# Antibody substitutions against an Asp23/Gls24 family protein

The target was an Asp23/Gls24 family envelope stress response protein from a Chloroflexota bacterium.

Target sequence: MSEQLGTVTVAPDVIREIVRQTARAIPGVARMDTFQSPRVNRLLTARAATGIALDLDADLATIDLFIIAEPDAPMLSLGQTLQREIQRAVEDGLGMSVKQINVHIEDVADRFATTPE

Starting Fv, with VH and VL each numbered sequentially: VH: DVQLQESGPSLVKPSQTLSLTCSVTGDSVSRQQWSWIRKFPGNRLEYMGYVRKNGSLNYNPSLKSRISITRDTSKNQYYLDLNSVTTEDTATYYCANLVNGYWGQGTLVTVSA VL: DIVLTQSPATLSVTPGNSVSLSCRASQSVKLLLHWYQQKSHESPRLLIKYASTLNSGIPSRFSGSGSGTDFTLSINSVETEDFGMYFCQQLHLDPYTFGGGTKLEIK

Co-folded model of the target and the binder:
Amino acid sequence: MSEQLGTVTVAPDVIREIVRQTARAIPGVARMDTFQSPRVNRLLTARAATGIALDLDADLATIDLFIIAEPDAPMLSLGQTLQREIQRAVEDGLGMSVKQINVHIEDVADRFATTPE
Amino acid sequence: DVQLQESGPSLVKPSQTLSLTCSVTGDSVSRQQWSWIRKFPGNRLEYMGYVRKNGSLNYNPSLKSRISITRDTSKNQYYLDLNSVTTEDTATYYCANLVNGYWGQGTLVTVSA
Amino acid sequence: DIVLTQSPATLSVTPGNSVSLSCRASQSVKLLLHWYQQKSHESPRLLIKYASTLNSGIPSRFSGSGSGTDFTLSINSVETEDFGMYFCQQLHLDPYTFGGGTKLEIK
Repeated sequence: MSEQLGTVTVAPDVIREIVRQTARAIPGVARMDTFQSPRVNRLLTARAATGIALDLDADLATIDLFIIAEPDAPMLSLGQTLQREIQRAVEDGLGMSVKQINVHIEDVADRFATTPE
Repeated sequence: DVQLQESGPSLVKPSQTLSLTCSVTGDSVSRQQWSWIRKFPGNRLEYMGYVRKNGSLNYNPSLKSRISITRDTSKNQYYLDLNSVTTEDTATYYCANLVNGYWGQGTLVTVSA
Repeated sequence: DIVLTQSPATLSVTPGNSVSLSCRASQSVKLLLHWYQQKSHESPRLLIKYASTLNSGIPSRFSGSGSGTDFTLSINSVETEDFGMYFCQQLHLDPYTFGGGTKLEIK
């Protein structure tokens, strides 16, 4: 009677940070697409703060990334590379299962401007 | 709770195959990733490989030509085969779940003529 | 391979004092670093997972900090049961690797 079922072994914030760091390291990703609210976004979802939405269903993760791409990035191969590298990081490093990784390329960075955060 | 127990021979001759079994209780071998680690004399730990939840494998490239990890979900066990052993393979072998930090007690395997 | 360099190799301490153990990675491992304790004739015991998360059942005098390449395990008010070997381990890139260890011994 002392069994604990459904215990999460990895905090969602650790998952988001690993996903964020992995995505930011991929050539063609300029930045995560976060809300640029100059104020505190306490009422916003973790997606708004990090550019990553997680849906954890038992031991399965659905991950949505929202990114700003570099100019001239090859978008299909960028998306596929992101999916592959994030799946590896989450499954191998965090020991979780990945149900789905959705890559949302929300905009393209300005070629001649400093990339905003 | 989750427990791991290694079993197998403590002495293996050079050129033979080292075969070990890990018995898992408290969780299903298909629900987690499960590793083999060894500790050499002198306290050096070496990751050998693991089997993923979906049954696919990850091997240390230094062992890739000699290592095989398999599992049997009906017995809730997973296995290590290390081919063509030499005296340099003498070590304490552990089964482990590295993500959650579950380790067996370890079994010393000596490779000697 | 990612090399994990632990320092010091040996640390002598009087019980009751606090210590910090260092682990440095040859390249970023993000947060994917565990800390283990191993006493003689025992299995490794997971203390800290993912750089700073205290594992269930581990006394709160243990803590971890760092990310990227530089990590620290801290033990506040060392107890006699804390003596033994301490290892860091990265789970970022294949093959996973372990540090060479720090031996914590009584002064």

All structures and binding changes were computational predictions, and none was confirmed by measurement.

## VL Leu32 to Phe and VL Leu91 to Asn

After these substitutions, the binder was predicted to bind tighter. In CDR-L1, Phe32 kept leucine's contacts with target Ile18 and Gly93 and exchanged Leu94 for Ala89. In CDR-L3, Leu91 had only grazed target Gly93, whereas Asn91 hydrogen-bonded to its backbone. VL Tyr50 gained packing against target Ile18 and Gly93, although VL Tyr96 lost a backbone bond to target Asp92. Either substitution could have helped, and both were carried forward into the parent, the best design so far.

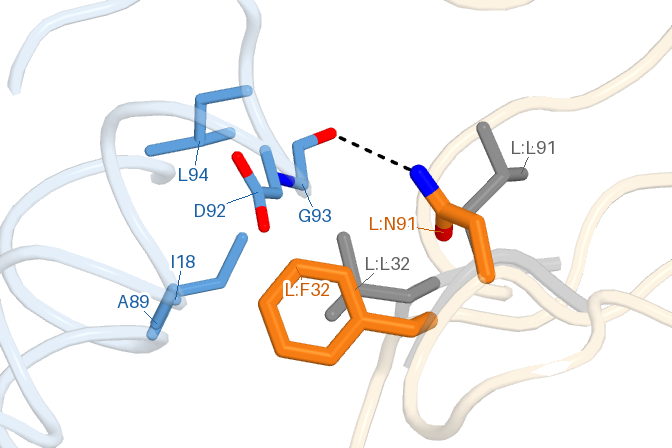
VL Leu32 to Phe and Leu91 to Asn near target Ile18, Ala89 and Gly93, with old side chains gray, new ones orange and target residues blue. Here and below, any dashes link polar atoms that lie close in one sampled model; only those that persist from model to model count as bonds in the text.

## VH Asn100 to Arg and VL Phe32 to Arg

For this mutant, the model expected binding to fall sharply. No reliable pose emerged. VH Asn100 had made no steady contact, but Phe32 had covered target Ile18, Ala89 and Gly93, a nonpolar patch that probably suited a charge poorly.

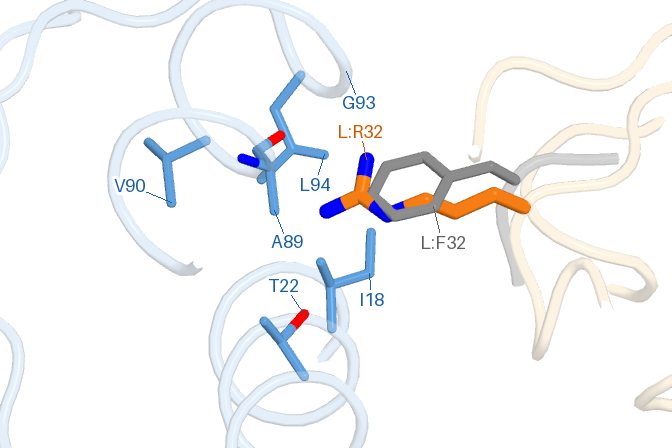
VL Phe32 to Arg, overlaid on the parent's pose, near target Ile18, Ala89 and Gly93.

## VH Val99 to Thr and VL Phe32 to Leu

With this pair, binding dropped, according to the model. Thr99 in CDR-H3, shaped much like valine, still lay against target Leu94 and Gly95. Leu32 did not reach target Ala89, and VH Gln33 lost a backbone bond to target Glu91. The smaller leucine may have filled the site less well.

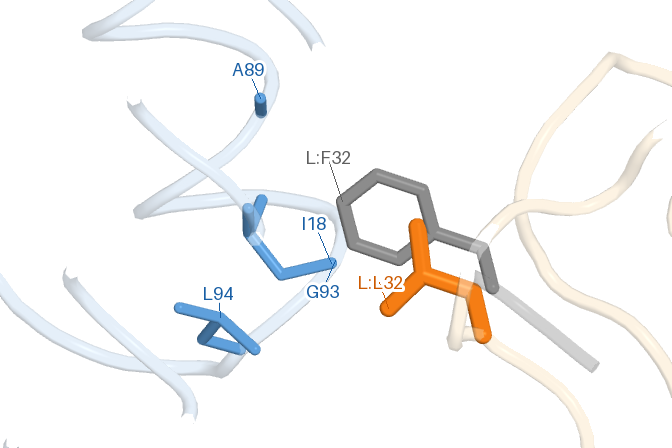
VL Phe32 to Leu near target Ile18, Ala89 and Gly93.

## VH Tyr50 to Asn and VH Arg52 to Met

This mutant was predicted to bind about as readily as the parent, which was retained. In CDR-H2, Tyr50's hydrogen bond and Arg52's salt bridge to target Asp92 both disappeared. Met52 rested against that aspartate instead, and VH Tyr102 gained a backbone bond to target Gly6. These new contacts may have offset the losses.

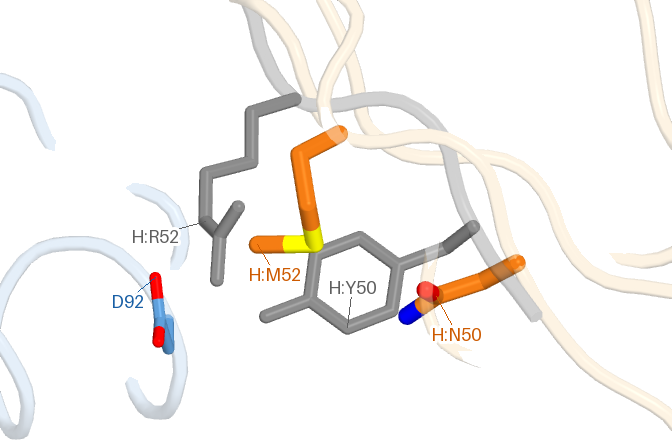
VH Tyr50 to Asn and Arg52 to Met near target Asp92.

## VL Thr53 to Trp and VL Asn91 to Gln

Of the parent and this mutant, the better predicted binder was the parent, by far. The mutant could not be placed reliably. Thr53 in CDR-L2 had only brushed target Val14. Tryptophan may have crowded that spot, or the longer glutamine may have spoiled the bond to target Gly93.

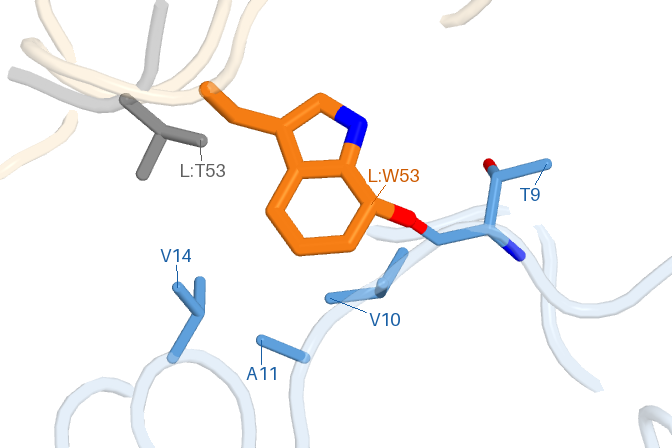
VL Thr53 to Trp near target Thr9, Val10 and Val14.

## VH Tyr102 to Val and VL Phe32 to Gln

After these changes, the binder was expected to bind far more loosely. Its pose was uncertain. VH Tyr102 had no steady contact in the parent, so the likelier cause was a polar amide replacing the ring against target Ile18 and Ala89.

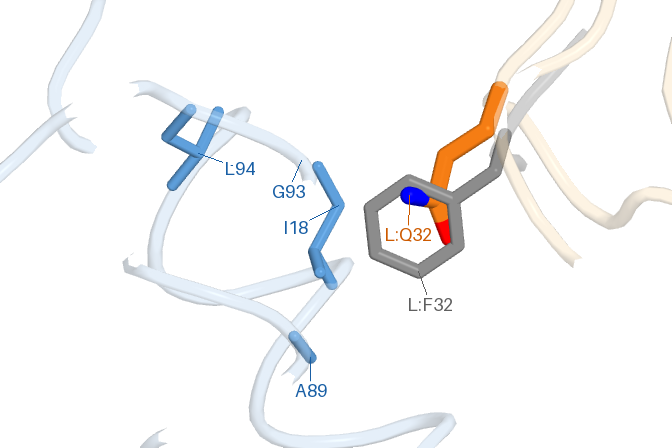
VL Phe32 to Gln near target Ile18, Ala89 and Gly93.

## VL Lys49 to Val and VL Asn55 to Tyr

For this pair, the model expected a steep fall in binding. No dependable pose was found. Framework Lys49 had only skimmed target Thr9 in the parent, and Asn55 had no steady partner, so the contacts did not explain the loss.

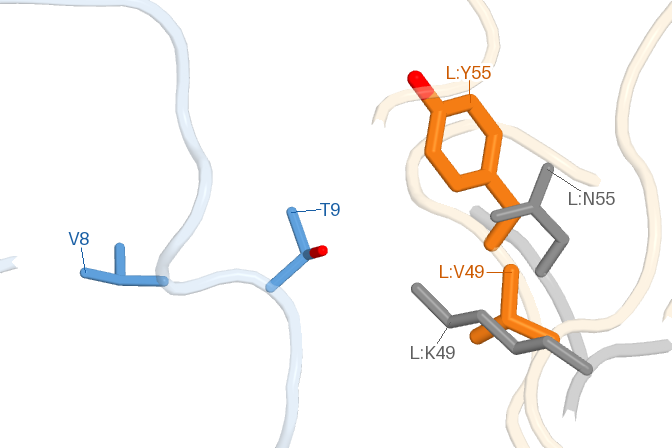
VL Lys49 to Val and Asn55 to Tyr near target Val8 and Thr9.

## VH Gly26 to Asn and VH Arg52 to Asn

Binding dropped with these substitutions, according to the model. Asn52 replaced the salt bridge to target Asp92 with a hydrogen bond, while Asn26 newly grazed the target's N-terminus. The pose shifted, breaking backbone bonds from VH Gln33 to target Glu91 and from VL His92 to target Arg88. Since methionine had been tolerated at VH 52, lost reach may have mattered more than lost charge.

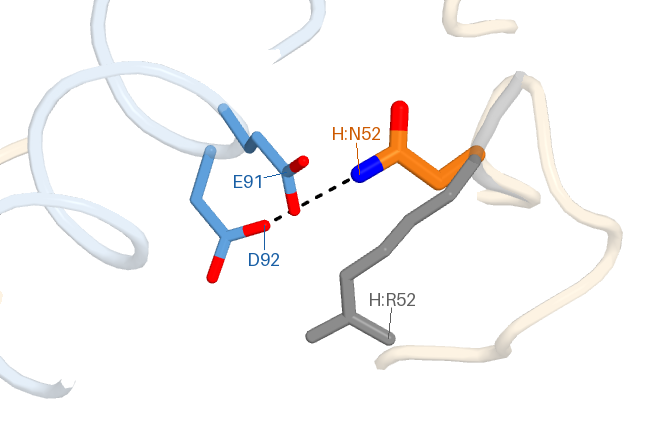
VH Arg52 to Asn near target Glu91 and Asp92.

## VH Asn100 to Leu and VL Asp94 to His

This mutant was predicted to bind much as before and was not adopted. Neither residue at VH 100 made steady contact. His94 gave up aspartate's salt bridge with target Arg88 for a faint touch on Asp92, and VL His92 lost its bond to the same arginine. These links seemed dispensable here.

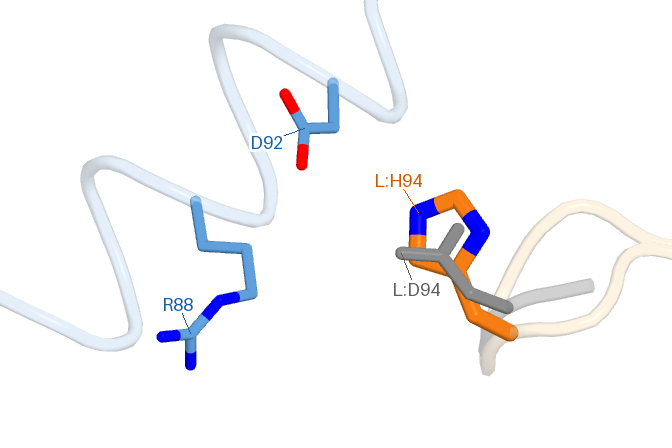
VL Asp94 to His near target Arg88 and Asp92.

## VL Lys30 to Ile and VL Leu31 to Met

Between parent and mutant, the model strongly favored the mutant. Lys30 had lain against target Gln21 and Thr22, while Ile30 contacted Gln21. Met31 kept leucine's contacts with target Glu17, Ile18 and Gln21. The contacts alone did not explain the gain, though an uncharged branched residue and a flexible methionine may have fitted this helix better. Both entered the parent.

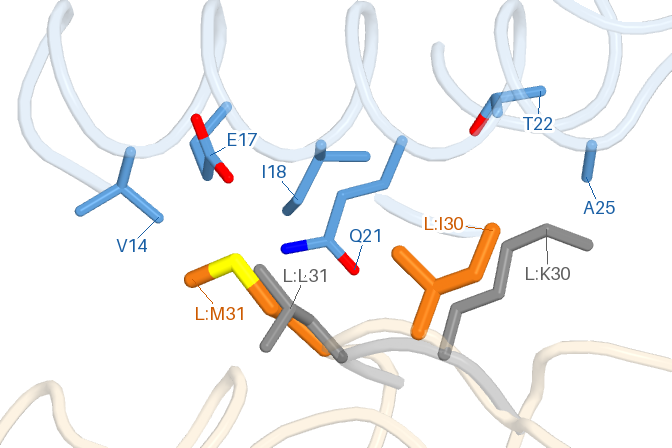
VL Lys30 to Ile and Leu31 to Met near target Glu17, Ile18, Gln21 and Thr22.

## VH Tyr50 to His and VL Tyr96 to Val

After this pair, the binder was predicted to bind more loosely. His50 lost tyrosine's hydrogen bond to target Asp92, and Val96 lost a light contact with it, although VL Asn91 gained a bond to its backbone. Losing the VH 50 bond had been tolerated earlier, so removing the VL ring may have been the costlier change.

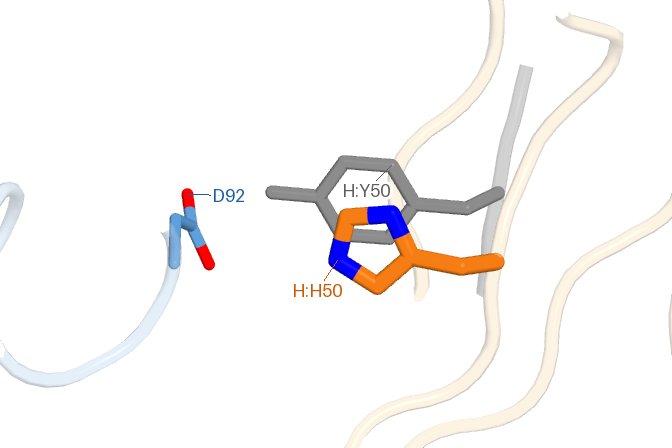
VH Tyr50 to His near target Asp92.

## VL Ile30 to Lys and VL Phe32 to Leu

For these two reversions, the model expected binding to fall a long way. Lys30 still met target Gln21, but Leu32 again missed Ala89. VL Tyr50 traded target Ile18 and Gly93 for Val14, suggesting that the phenylalanine helped seat it. Retaining Met31 was not enough to preserve the earlier gain.

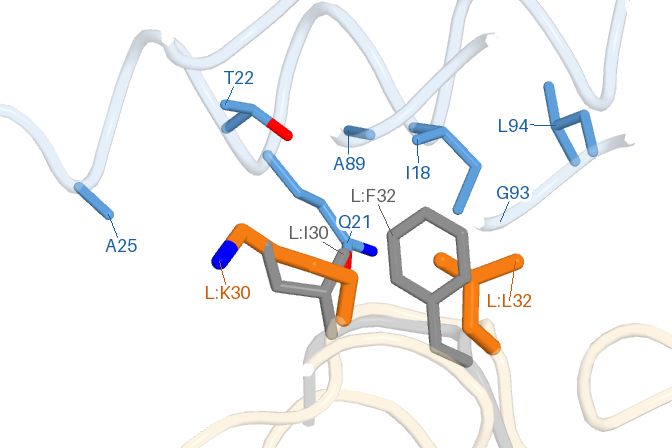
VL Ile30 to Lys and Phe32 to Leu near target Ile18, Gln21 and Ala89.

## VH Arg52 to Ser and VL Ile30 to Thr

Here binding dropped heavily, according to the model. No trustworthy pose was obtained. Serine was probably too short to take over arginine's contact with target Asp92, and threonine offered less nonpolar surface to target Gln21. Either could have been responsible.

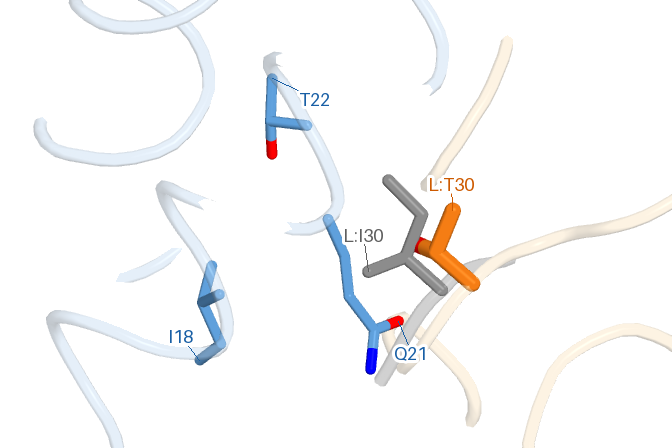
VL Ile30 to Thr near target Ile18, Gln21 and Thr22.

## VH Gln32 to Lys and VH Tyr50 to Val

This mutant was predicted to bind the target more readily. VH 32, in CDR-H1, made no steady contact before or after, and Val50 gave up the hydrogen bond to target Asp92. The contacts therefore did not account for the gain, although added positive charge might have suited the acidic target. Both substitutions were carried forward.

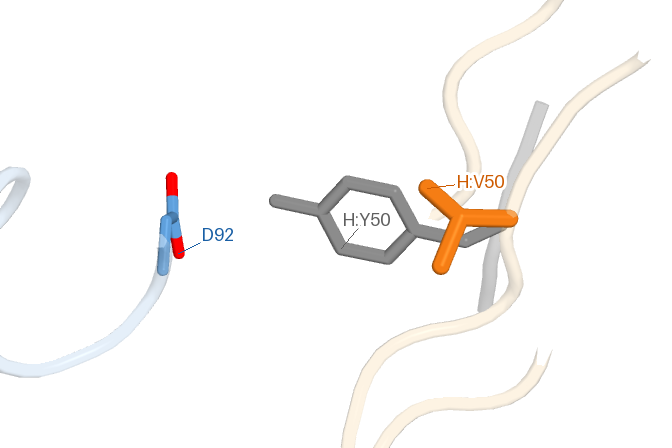
VH Tyr50 to Val near target Asp92.

## VL Phe32 to Leu and VL Leu93 to Gln

Of the two designs, the parent was the far better predicted binder. Leu32 held only target Ile18, and Gln93 lost leucine's slight touch on target Arg88. VL Ile30 and Met31 also lost target Thr22 and Gln21, respectively, suggesting that the ring supported its neighbors in CDR-L1.

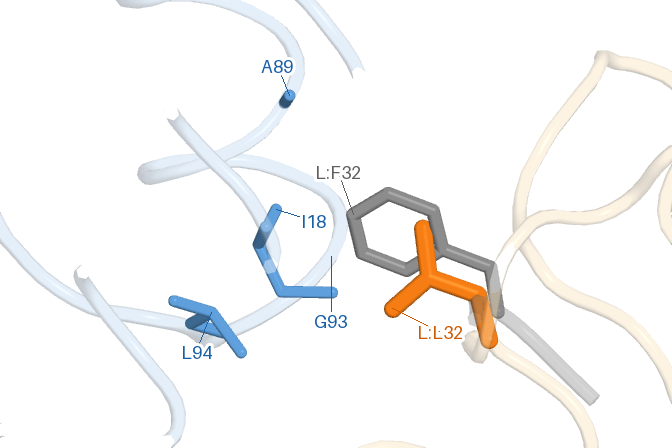
VL Phe32 to Leu near target Ile18, Ala89 and Gly93.

## VL Ile30 to Leu and VL Asn91 to Arg

After these substitutions, the binder was expected to bind much more weakly. Its placement was unreliable. Leucine was a modest change against target Gln21 and Thr22, so the likelier problem was a long, charged arginine where asparagine had bonded to target Gly93.

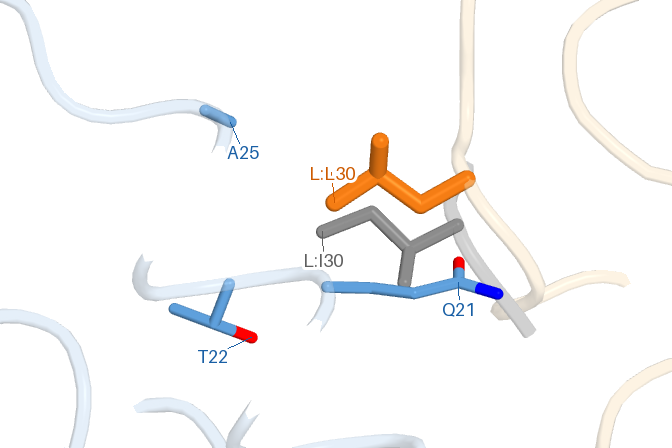
VL Ile30 to Leu near target Gln21, Thr22 and Ala25.

## VH Lys53 to Asn and VL Phe32 to Ile

For this mutant, the model expected a large fall in binding. The shorter Asn53 lost lysine's hydrogen bond to target Ser97, and Ile32 missed target Ala89. The pose shifted, and VL Tyr50 slipped from target Ile18 to Val14. Hydrophobicity alone seemed insufficient at VL 32, though both changes could have contributed.

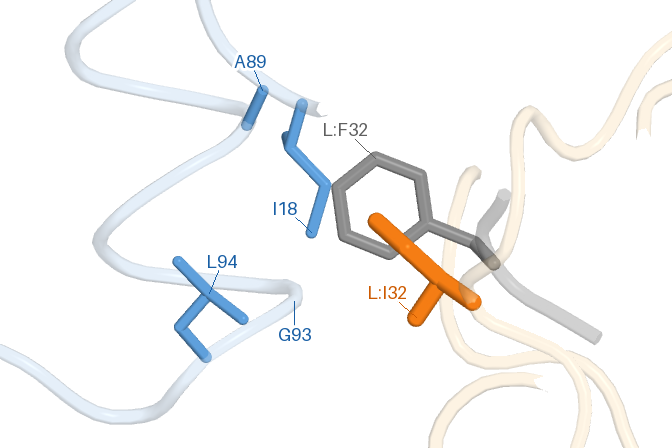
VL Phe32 to Ile near target Ile18, Ala89 and Gly93.

## VH Asn100 to His and VL Asn91 to Tyr

With this pair, binding dropped steeply, according to the model. No convincing pose emerged. VH Asn100 had only grazed target Thr9, whereas VL Asn91 had bonded to target Gly93. Tyrosine, like glutamine and arginine, was probably too large for that position.

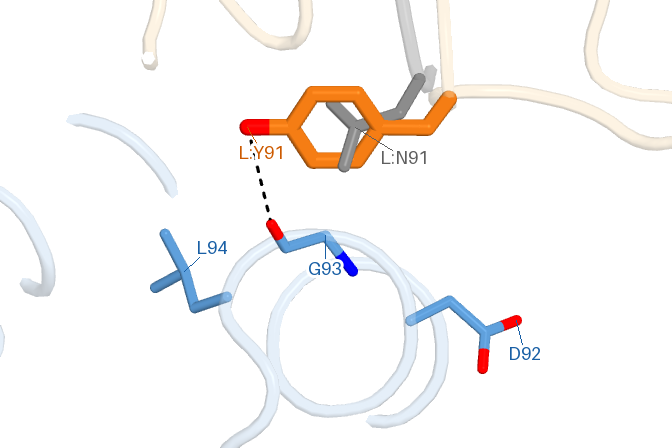
VL Asn91 to Tyr near target Asp92, Gly93 and Leu94.

## The final design and the target's preferences

The best design carried VH Lys32 and Val50 with VL Ile30, Met31, Phe32 and Asn91. Its modelled interface was confident, and it was predicted to bind far better than the start.

Final sequence: VH: DVQLQESGPSLVKPSQTLSLTCSVTGDSVSRKQWSWIRKFPGNRLEYMGVVRKNGSLNYNPSLKSRISITRDTSKNQYYLDLNSVTTEDTATYYCANLVNGYWGQGTLVTVSA VL: DIVLTQSPATLSVTPGNSVSLSCRASQSVIMFLHWYQQKSHESPRLLIKYASTLNSGIPSRFSGSGSGTDFTLSINSVETEDFGMYFCQQNHLDPYTFGGGTKLEIK

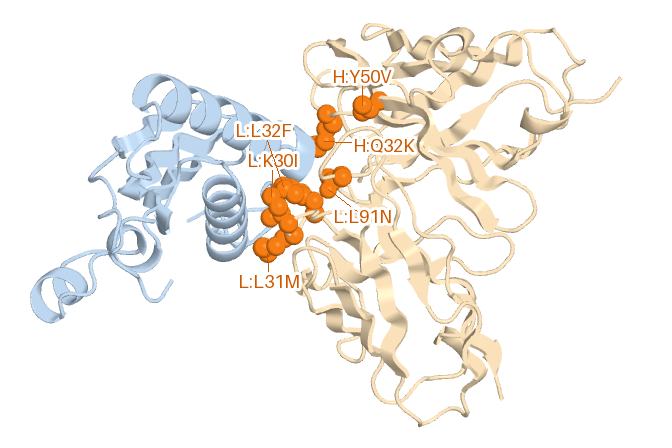
The final complex, with the target pale blue, the binder pale orange and substituted side chains as orange spheres.

The predictions favored an aromatic ring at VL 32, against target Ile18, Ala89 and Gly93, and a small amide at VL 91, bonded to the Gly93 backbone. Beside them, they favored nonpolar VL Ile30 and Met31 along the target helix from Glu17 to Thr22. VL Tyr50, never varied, covered target Val10, Ile18 and Leu94 and also bonded to Gly93.

Around this core, VH Gln33 bonded to the backbone of target Glu91 and Asp92, VH Lys53 to target Ser97 and VL Lys49 to target Thr9, while VH Val99 covered target Gly95. Target Asp92 appeared to prefer a long side chain at VH 52, with no need for a hydrogen bond from VH 50.

The predictions argued against aliphatic, polar or charged replacements for VL Phe32, larger residues at VL 91, lysine or threonine at VL 30, and short residues at VH 52. Because every mutant carried two substitutions, these preferences remained inferences.